# Shaping a minibinder against ribosomal protein uS7

The target is bacterial uS7, a protein of the small ribosomal subunit. The site combines a pair of strands and their adjoining loops with the helical region near the C-terminus.

Target sequence: MRGKRAPKRDILPDPKYQSILLAKFVNYLMDSGKKTIAQDIVYGALENAAKKKGMDEIKLFEKVIETVRPAVEVRSRRVGGANYQVPMPVMGPRGNALAFRWLIEAARGRKGSAMKERLAAEFLDILEGVGGAMKKKEDTHRMAESNKAFAHFARRA

Our starting binder is a helical miniprotein of 67 residues: MEKKFSEELIKVVIEMIKEMVEYALENGGVEEVYNIIEKIFEALDSGKEEELEKAFDEFLELVEKNQ

Co-folded model of the target and the binder:
């Protein structure tokens, strides 16, 4: 049953890197409560990508999230009993959530290797300005930028 | 240098402001639209995303009232 839940609040920082942001990402990747498996995937991906880039692991992760998170998206807004499609700014927590989802989806869509290697490849692509998650961001921005949300209200019959 | 919103968002906001002005030219409500646009600029200056969303909602409410 999908109903409204109490808002989730702060979680404990990731035990390896002491990062709340990373802990949230692990939770998004987690399947059926198997946190240790998700942690192994994420740590392996960060170690792999960071080694190749000569970067600190958590700084690499923060850069990836900042690069992928969108600034604007089209949302349905309900006003006066009607729904409107309107470009809206993306708030910090939602922006992080979208970035997490897109990264995981992009990594899962890669072919071949183990998940930690696919996630590392996605991180590296994002740092080069490409990748599946980056395409999702670009498509989202393009849709918002082309949206003429209020234009039809100006016209009179 | 201390930009509070991305260039991508600002471009979208500019287009929405143009649409609001076009609405006022065709339908009236110039005072109400003027006030909404002032709130948008205040939100852009302060970096308060919630205030920007509220201003967009106010425009939709104005349109709904005047239908």
């Amino acid at each position: 049953m999908r109903g409204k839940r109490a808002p989730k609040r702060d979680i404990l920082p990731d035990p390896k890197y002491q990062s709340i942001l990373l802990a949230k990402f692990v939770n998004y990747l987690m399947d059926s409560g198997k946190k240790t498996i998700a942690q192994d995937i994420v740590y392996g991906a960060l170690e792999n990508a960071a080694k190749k880039k000569g970067m600190d692991e958590i700084k690499l992760f923060e850069k990836v999230i900042e690069t992928v998170r969108p600034a604007v998206e089209v949302r349905s807004r309900r006003v006066g009993g009607a729904n409107y499609q309107v470009p809206m700014p993306v708030m910090g927590p939602r922006g992080n959530a979208l970035a997490f989802r897109w990264l995981i989806e992009a990594a899962r869509g890669r072919k071949g290797s183990a998940m930690k290697e696919r996630l590392a490849a996605e991180f590296l692509d994002i740092l080069e300005g490409v990748g599946g998650a980056m395409k999702k961001k670009e498509d989202t921005h393009r849709m918002a930028e082309s949206n003429k949300a209020f234009a039809h209200f100006a016209r009179r019959a | 240098m201390e930009k509070k919103f991305s260039e991508e968002l600002i471009k979208v906001v500019i287009e929405m402001i143009k649409e609001m002005v076009e609405y006022a030219l065709e339908n009236g409500g110039v005072e109400e639209v003027y006030n909404i646009i002032e709130k948008i600029f205040e939100a852009l200056d302060s970096g308060k995303e919630e205030e920007l969303e509220k201003a967009f909602d106010e425009f939709l409410e104005l349109v709904e009232k005047n239908q």

All structures and outcomes here come from computation, and none has been measured. Each step makes one or more changes to the parent sequence, meaning the best design so far, and is compared with it.

## Helix 3 and the target's aromatic patch

When Y23F+L60Q+E64R is introduced into the starting binder, predicted binding is weakened, and no reliable pose emerges. Binder Leu60 originally lies against target Val79, Tyr84, Phe150 and Phe153, while Glu64 hydrogen-bonds to that tyrosine. Polar glutamine may suit this greasy patch poorly, though the three changes cannot be separated.

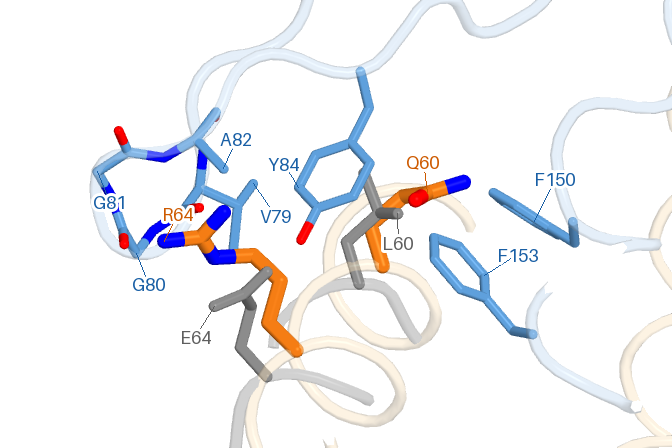
L60Q and E64R laid onto the parent's pose near target Val79, Tyr84, Phe150 and Phe153, with old side chains gray, new ones orange and target residues blue. In every panel, a dashed line is a polar contact in that particular model; the discussion ignores those that don't recur across predictions.

If we introduce V63A, we see tighter predicted binding, and this becomes the parent sequence. Alanine still touches target Phe153, and binder Phe56 now reaches target Val86 and Phe150. The smaller side chain perhaps lets helix 3 settle more snugly.

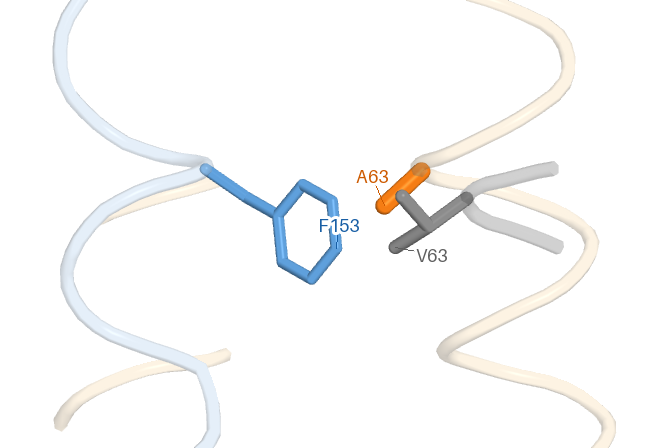
V63A beside target Phe153.

I'd call F56Y a heavy loser for predicted binding. The parent's Phe56 nestles among target Val86, Met88 and Phe150, whereas the tyrosine variant cannot be placed with confidence. Its hydroxyl probably finds neither room nor a partner there.

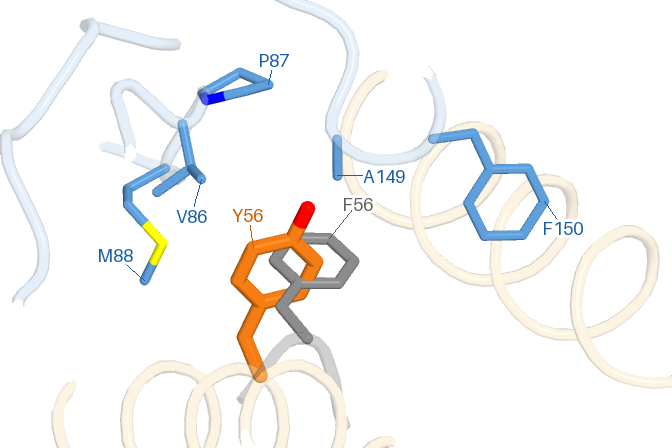
F56Y on the parent's pose, near target Val86, Met88 and Phe150.

## The edge around target Pro89

When K3E+L9V+E49Y enters the parent sequence, modelled binding is weakened. Binder Glu3 gains a salt bridge to target Arg69, but Val9 trades target Val72 and Pro89 for Ala71 and Met91. Binder Tyr49 hydrogen-bonds to the backbone of target Pro89, giving up the glutamate's salt bridge to Arg75. New contacts need not repay those they displace.

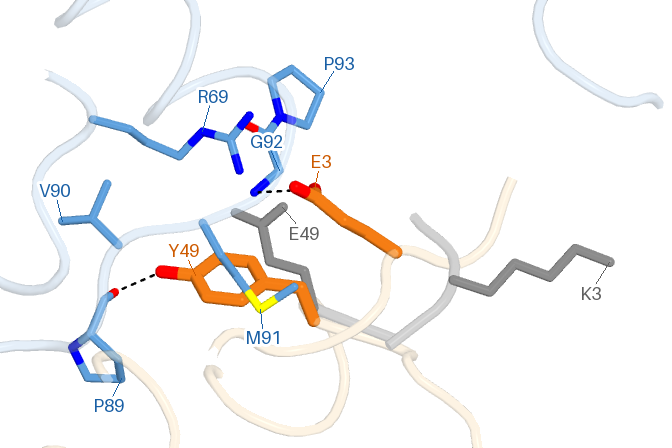
E49Y and K3E near target Arg69, Pro89 and Met91, with the parent laid onto the new pose.

If we introduce E49Y alone, we see much looser predicted binding and no dependable pose. This suggests that the binder's charge pairing with target Arg75 is worth more than an aromatic ring here.

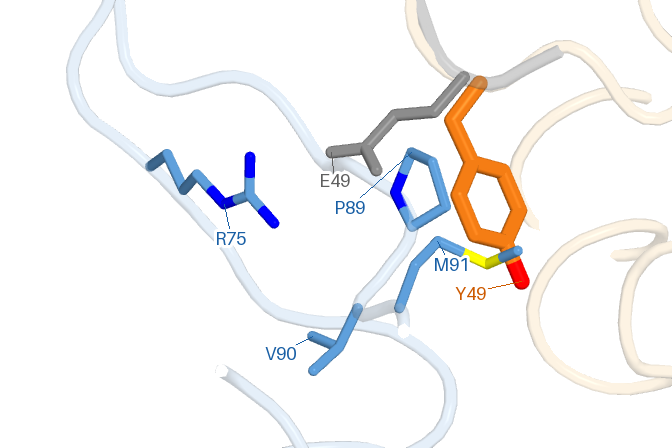
E49Y on the parent's pose, near target Arg75 and Pro89.

## Helix 1 across the site

I'd call M16P a severe loser in the model, which finds no convincing complex. Binder Met16 rests on target Pro87 and Phe150. Proline lacks the backbone hydrogen that a helix needs, so it probably distorts helix 1.

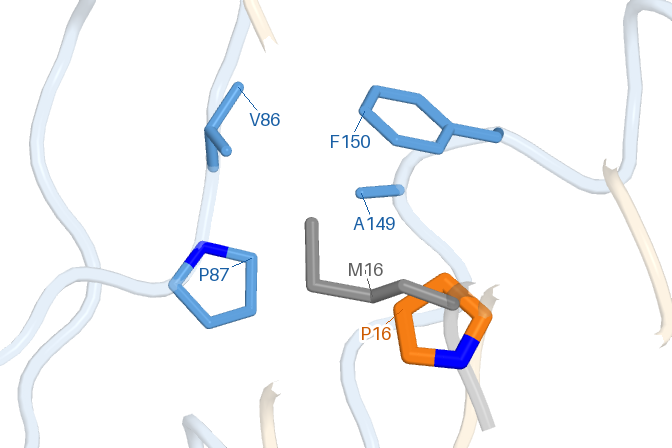
M16P on the parent's pose, near target Pro87 and Phe150.

When E8L+M16A+E19Y is introduced, predicted binding is greatly improved, and all three changes carry forward. Binder Leu8 meets target Val72, His141 and Glu145, while Ala16 keeps Phe150 but releases Pro87. Binder Tyr19 loses the glutamate's hydrogen bond to the target backbone yet spreads over Asn147, Phe150, Ala151 and Ala154. The backbone of binder Val12 also gains a hydrogen bond to target Asn147.

Broader nonpolar surfaces flanking a small residue may seat the helix better, though no single change can take the credit. Losing the methionine is evidently tolerable in this company, which supports backbone distortion as proline's problem.

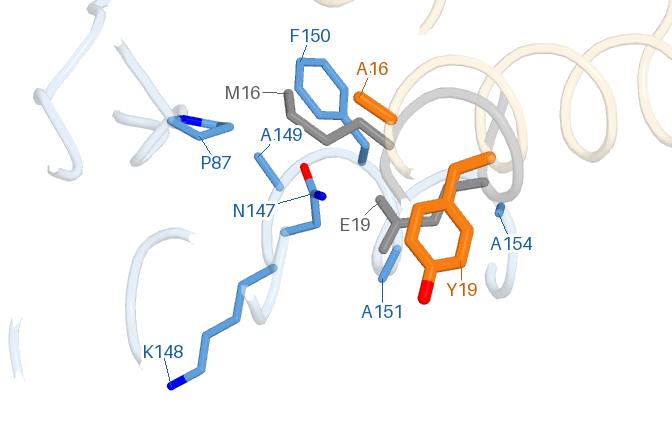
E19Y and M16A near target Pro87, Asn147, Phe150 and Ala154.

If we introduce L9V by itself, the computed result is far looser binding. Binder Leu9 reaches target Val72, Met88 and Pro89, but valine touches only Ala71, and the hydrogen bond to target Asn147 disappears. Leucine's length seems to keep its neighbours in position too.

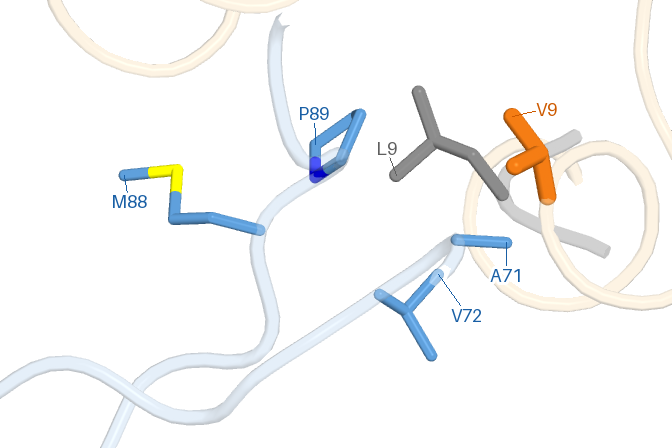
L9V near target Ala71, Val72, Met88 and Pro89.

## The arginine flank and the binder's N-terminus

I'd call E53Y a major loser for predicted binding, with no trustworthy pose. In the parent sequence, Glu53 lies against target Met88 and forms a salt bridge with Arg77. Tyrosine adds bulk and cannot supply that charge.

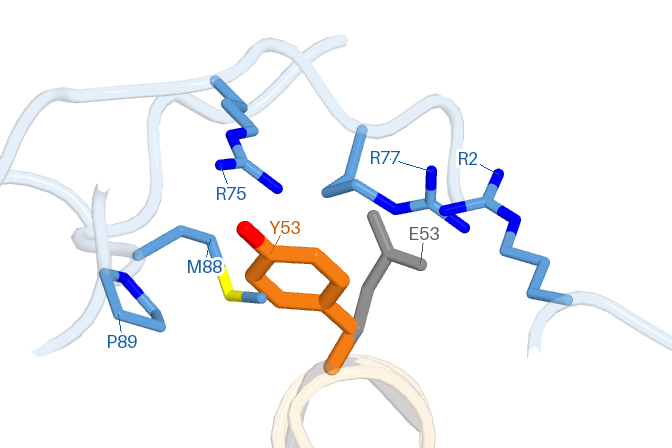
E53Y on the parent's pose, near target Arg75, Arg77 and Met88.

When K3E+Y23F+E49Y is introduced, modelled binding is weakened. Binder Glu3 reaches target Met91 and the Gly92 backbone, where lysine had no lasting contact, and Phe23 stays on target Phe153. Binder Tyr49 touches target Met88 and Pro89 but forfeits the Arg75 salt bridge. Given its earlier result alone, E49Y is the likeliest culprit.

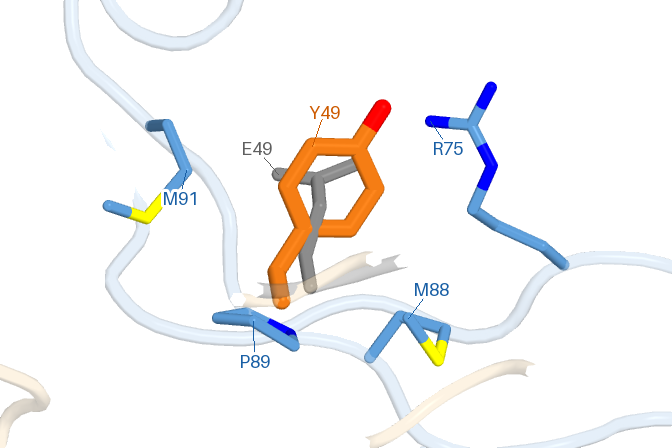
E49Y near target Arg75, Met88 and Pro89.

If we introduce E53V, we see much looser predicted binding. The binder shifts, with Val53 touching target Pro89 instead of Arg77 and Met88, and binder Phe5 and Leu9 also lose contacts. Both large and small uncharged replacements fare badly, pointing to the lost salt bridge.

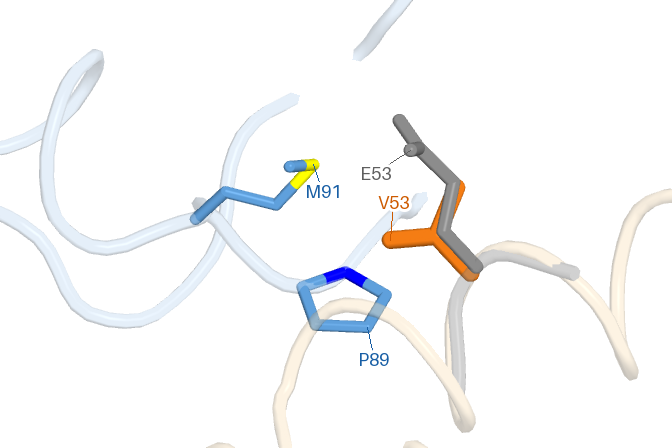
E53V near target Pro89 and Met91, with the parent laid onto the new pose.

I'd call S6G+L8S+E49Y a big loser in the prediction. Binder Gly6 drops serine's faint contacts, Ser8 hydrogen-bonds to target Glu145 but leaves Val72, and Tyr49 again lacks the Arg75 pairing. Binder Phe5 also comes away from target Pro89 and Met91. Reduced nonpolar contact may compound the missing charge.

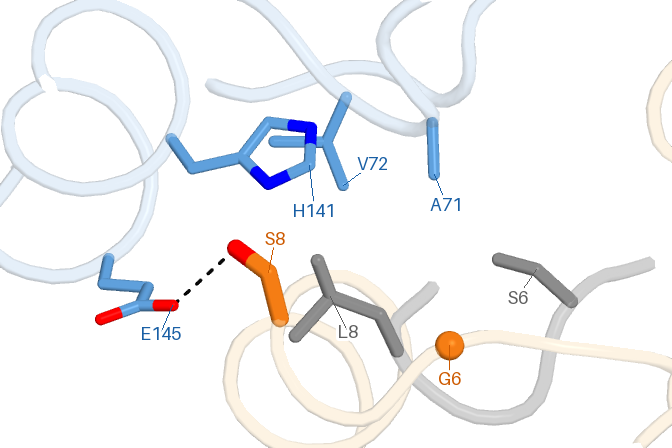
L8S and S6G near target Ala71, Val72, His141 and Glu145.

## The centre of the interface and its rim

When V12M+D57N+A63W is introduced, predicted binding is sharply weakened and the pose becomes uncertain. The changes lengthen binder Val12 beside target Pro87 and Glu145, neutralize binder Asp57 opposite target Arg77, and put a large ring where alanine met target Phe153. Crowding or lost charge could each be responsible.

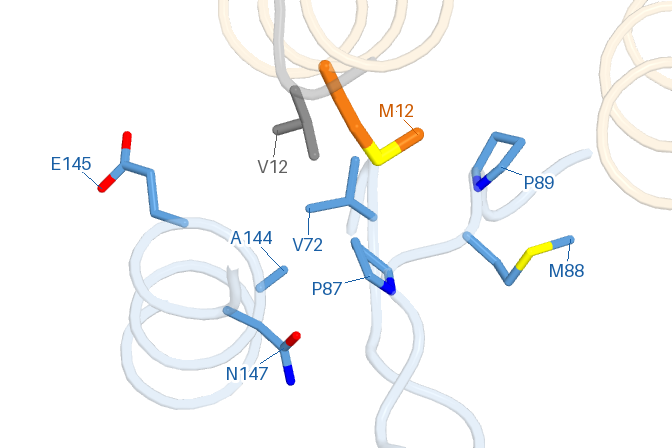
V12M near target Val72, Pro87, Glu145 and Asn147.

If we introduce F56A, modelled binding is far looser, without a credible pose. Binder Phe56 by now touches target Val86, Pro87, Met88 and Phe150, and alanine probably leaves a cavity. Together with the tyrosine result, this suggests a close fit for phenylalanine.

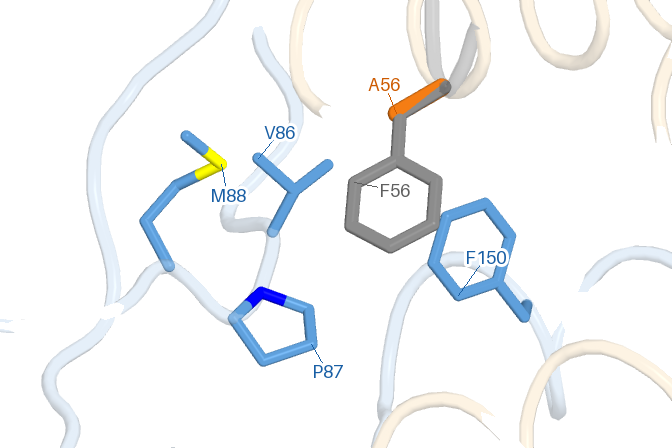
F56A on the parent's pose, near target Val86, Pro87, Met88 and Phe150.

I'd call V12M+E15R+E53L a heavy loser for expected binding, and its placement is unresolved. Binder Glu15 only grazes target Asn147, so it has little contact to lose. Methionine may crowd the space at target Pro87, but removing binder Glu53's pairing with target Arg77 could be explanation enough.

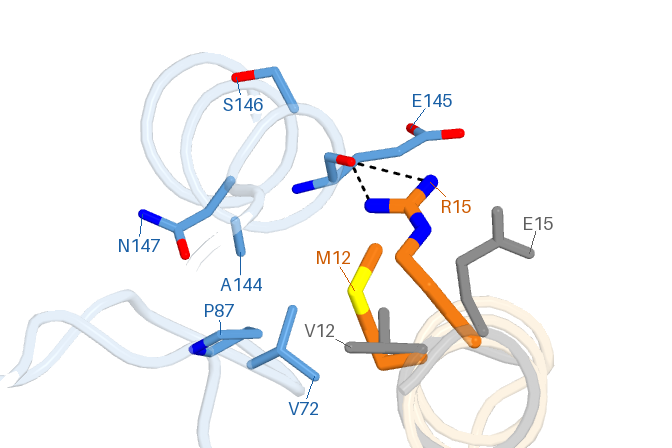
V12M and E15R near target Pro87, Glu145 and Asn147.

When V12I+E15K+E49Y is introduced, computed binding is weakened. Binder Ile12 keeps valine's contacts and adds target Val72 and Ala144, while Lys15 merely brushes target Glu145 and Asn147. Binder Tyr49 once more sacrifices the salt bridge to target Arg75, which may mask any benefit from the other changes.

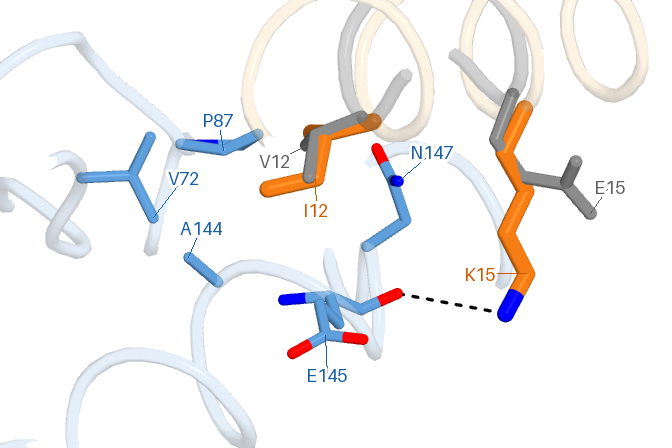
V12I and E15K near target Val72, Ala144, Glu145 and Asn147.

If we introduce L8F+E49Q+L60M, we see much looser predicted binding in a shifted pose. Binder Phe8 keeps leucine's partners, but Gln49 loses target Arg75, and Met60 exchanges target Tyr84 and Phe150 for Arg77 and Val86. Binder Glu53 also parts from target Arg77, so both charge pairing and nonpolar fit appear disturbed.

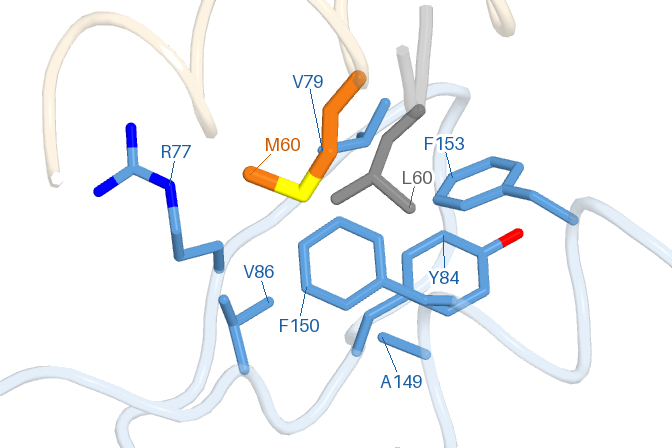
L60M near target Arg77, Val79, Tyr84, Phe150 and Phe153.

I'd call V12R+E22F+E64Y a severe loser in the model, which settles on no firm pose. Binder Glu22 scarcely reaches target Ala154, whereas Glu64 hydrogen-bonds to target Tyr84. Replacing that glutamate may hurt, as may forcing a long, charged arginine against target Pro87.

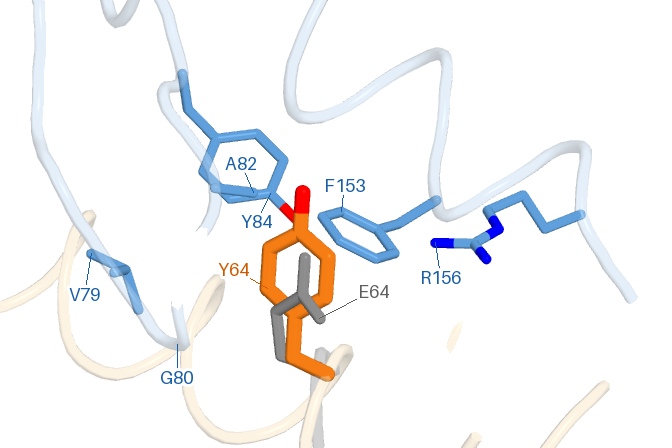
E64Y on the parent's pose, near target Val79, Tyr84 and Phe153.

When K3E+V12I+Y23F is introduced, predicted binding is improved, and the changes are kept. Binder Glu3 touches target Met91 and hydrogen-bonds to the Gly92 backbone. Binder Ile12 adds target Val72 and Ala144 while retaining its backbone bond to Asn147, and Phe23 stays on target Phe153. Each change appeared earlier in a losing combination with E49Y. Keeping binder Glu49 plausibly lets their joint benefit show, although their individual shares are unknown.

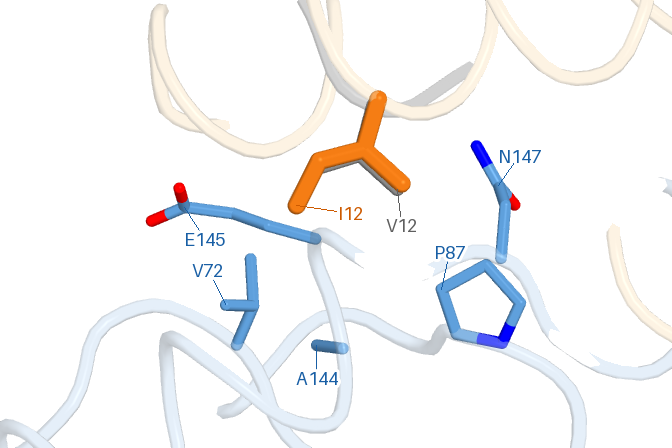
V12I near target Val72, Pro87, Ala144, Glu145 and Asn147.

## The whole interface

The best design carries K3E+E8L+V12I+M16A+E19Y+Y23F+V63A. It has a confidently modelled interface and is predicted to bind far better than the starting binder.

Final sequence: MEEKFSELLIKIVIEAIKYMVEFALENGGVEEVYNIIEKIFEALDSGKEEELEKAFDEFLELAEKNQ

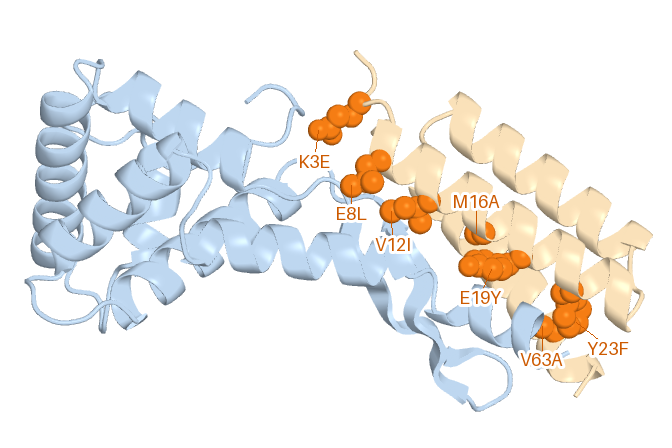
The final complex, with the target pale blue, the binder pale orange and side chains that differ from the start as orange spheres.

The predictions favor a closely fitted nonpolar core. Binder position 56 wants phenylalanine against target Val86, Pro87, Met88 and Phe150, and position 9 wants leucine's reach toward target Val72, Met88 and Pro89. Binder Leu60 covers target Val79, Tyr84 and the nearby phenylalanines, while position 63 does better with alanine than valine beside target Phe153. In combination, binder Leu8, Ala16 and Tyr19 are favored, as are Glu3, Ile12 and Phe23.

Beside this core, the predictions favor acidic partners for the target's arginines: binder Glu49 for Arg75, and binder Glu53 for Arg77. Binder Asp57 also pairs with target Arg77 and Glu64 with target Tyr84, though neither was changed alone.

The predictions argue against neutralizing binder positions 49 or 53, shortening Leu9, shrinking Phe56 or giving it a hydroxyl, and placing proline within helix 1. Methionine or arginine at binder position 12 also looks risky, on the evidence of combined changes only.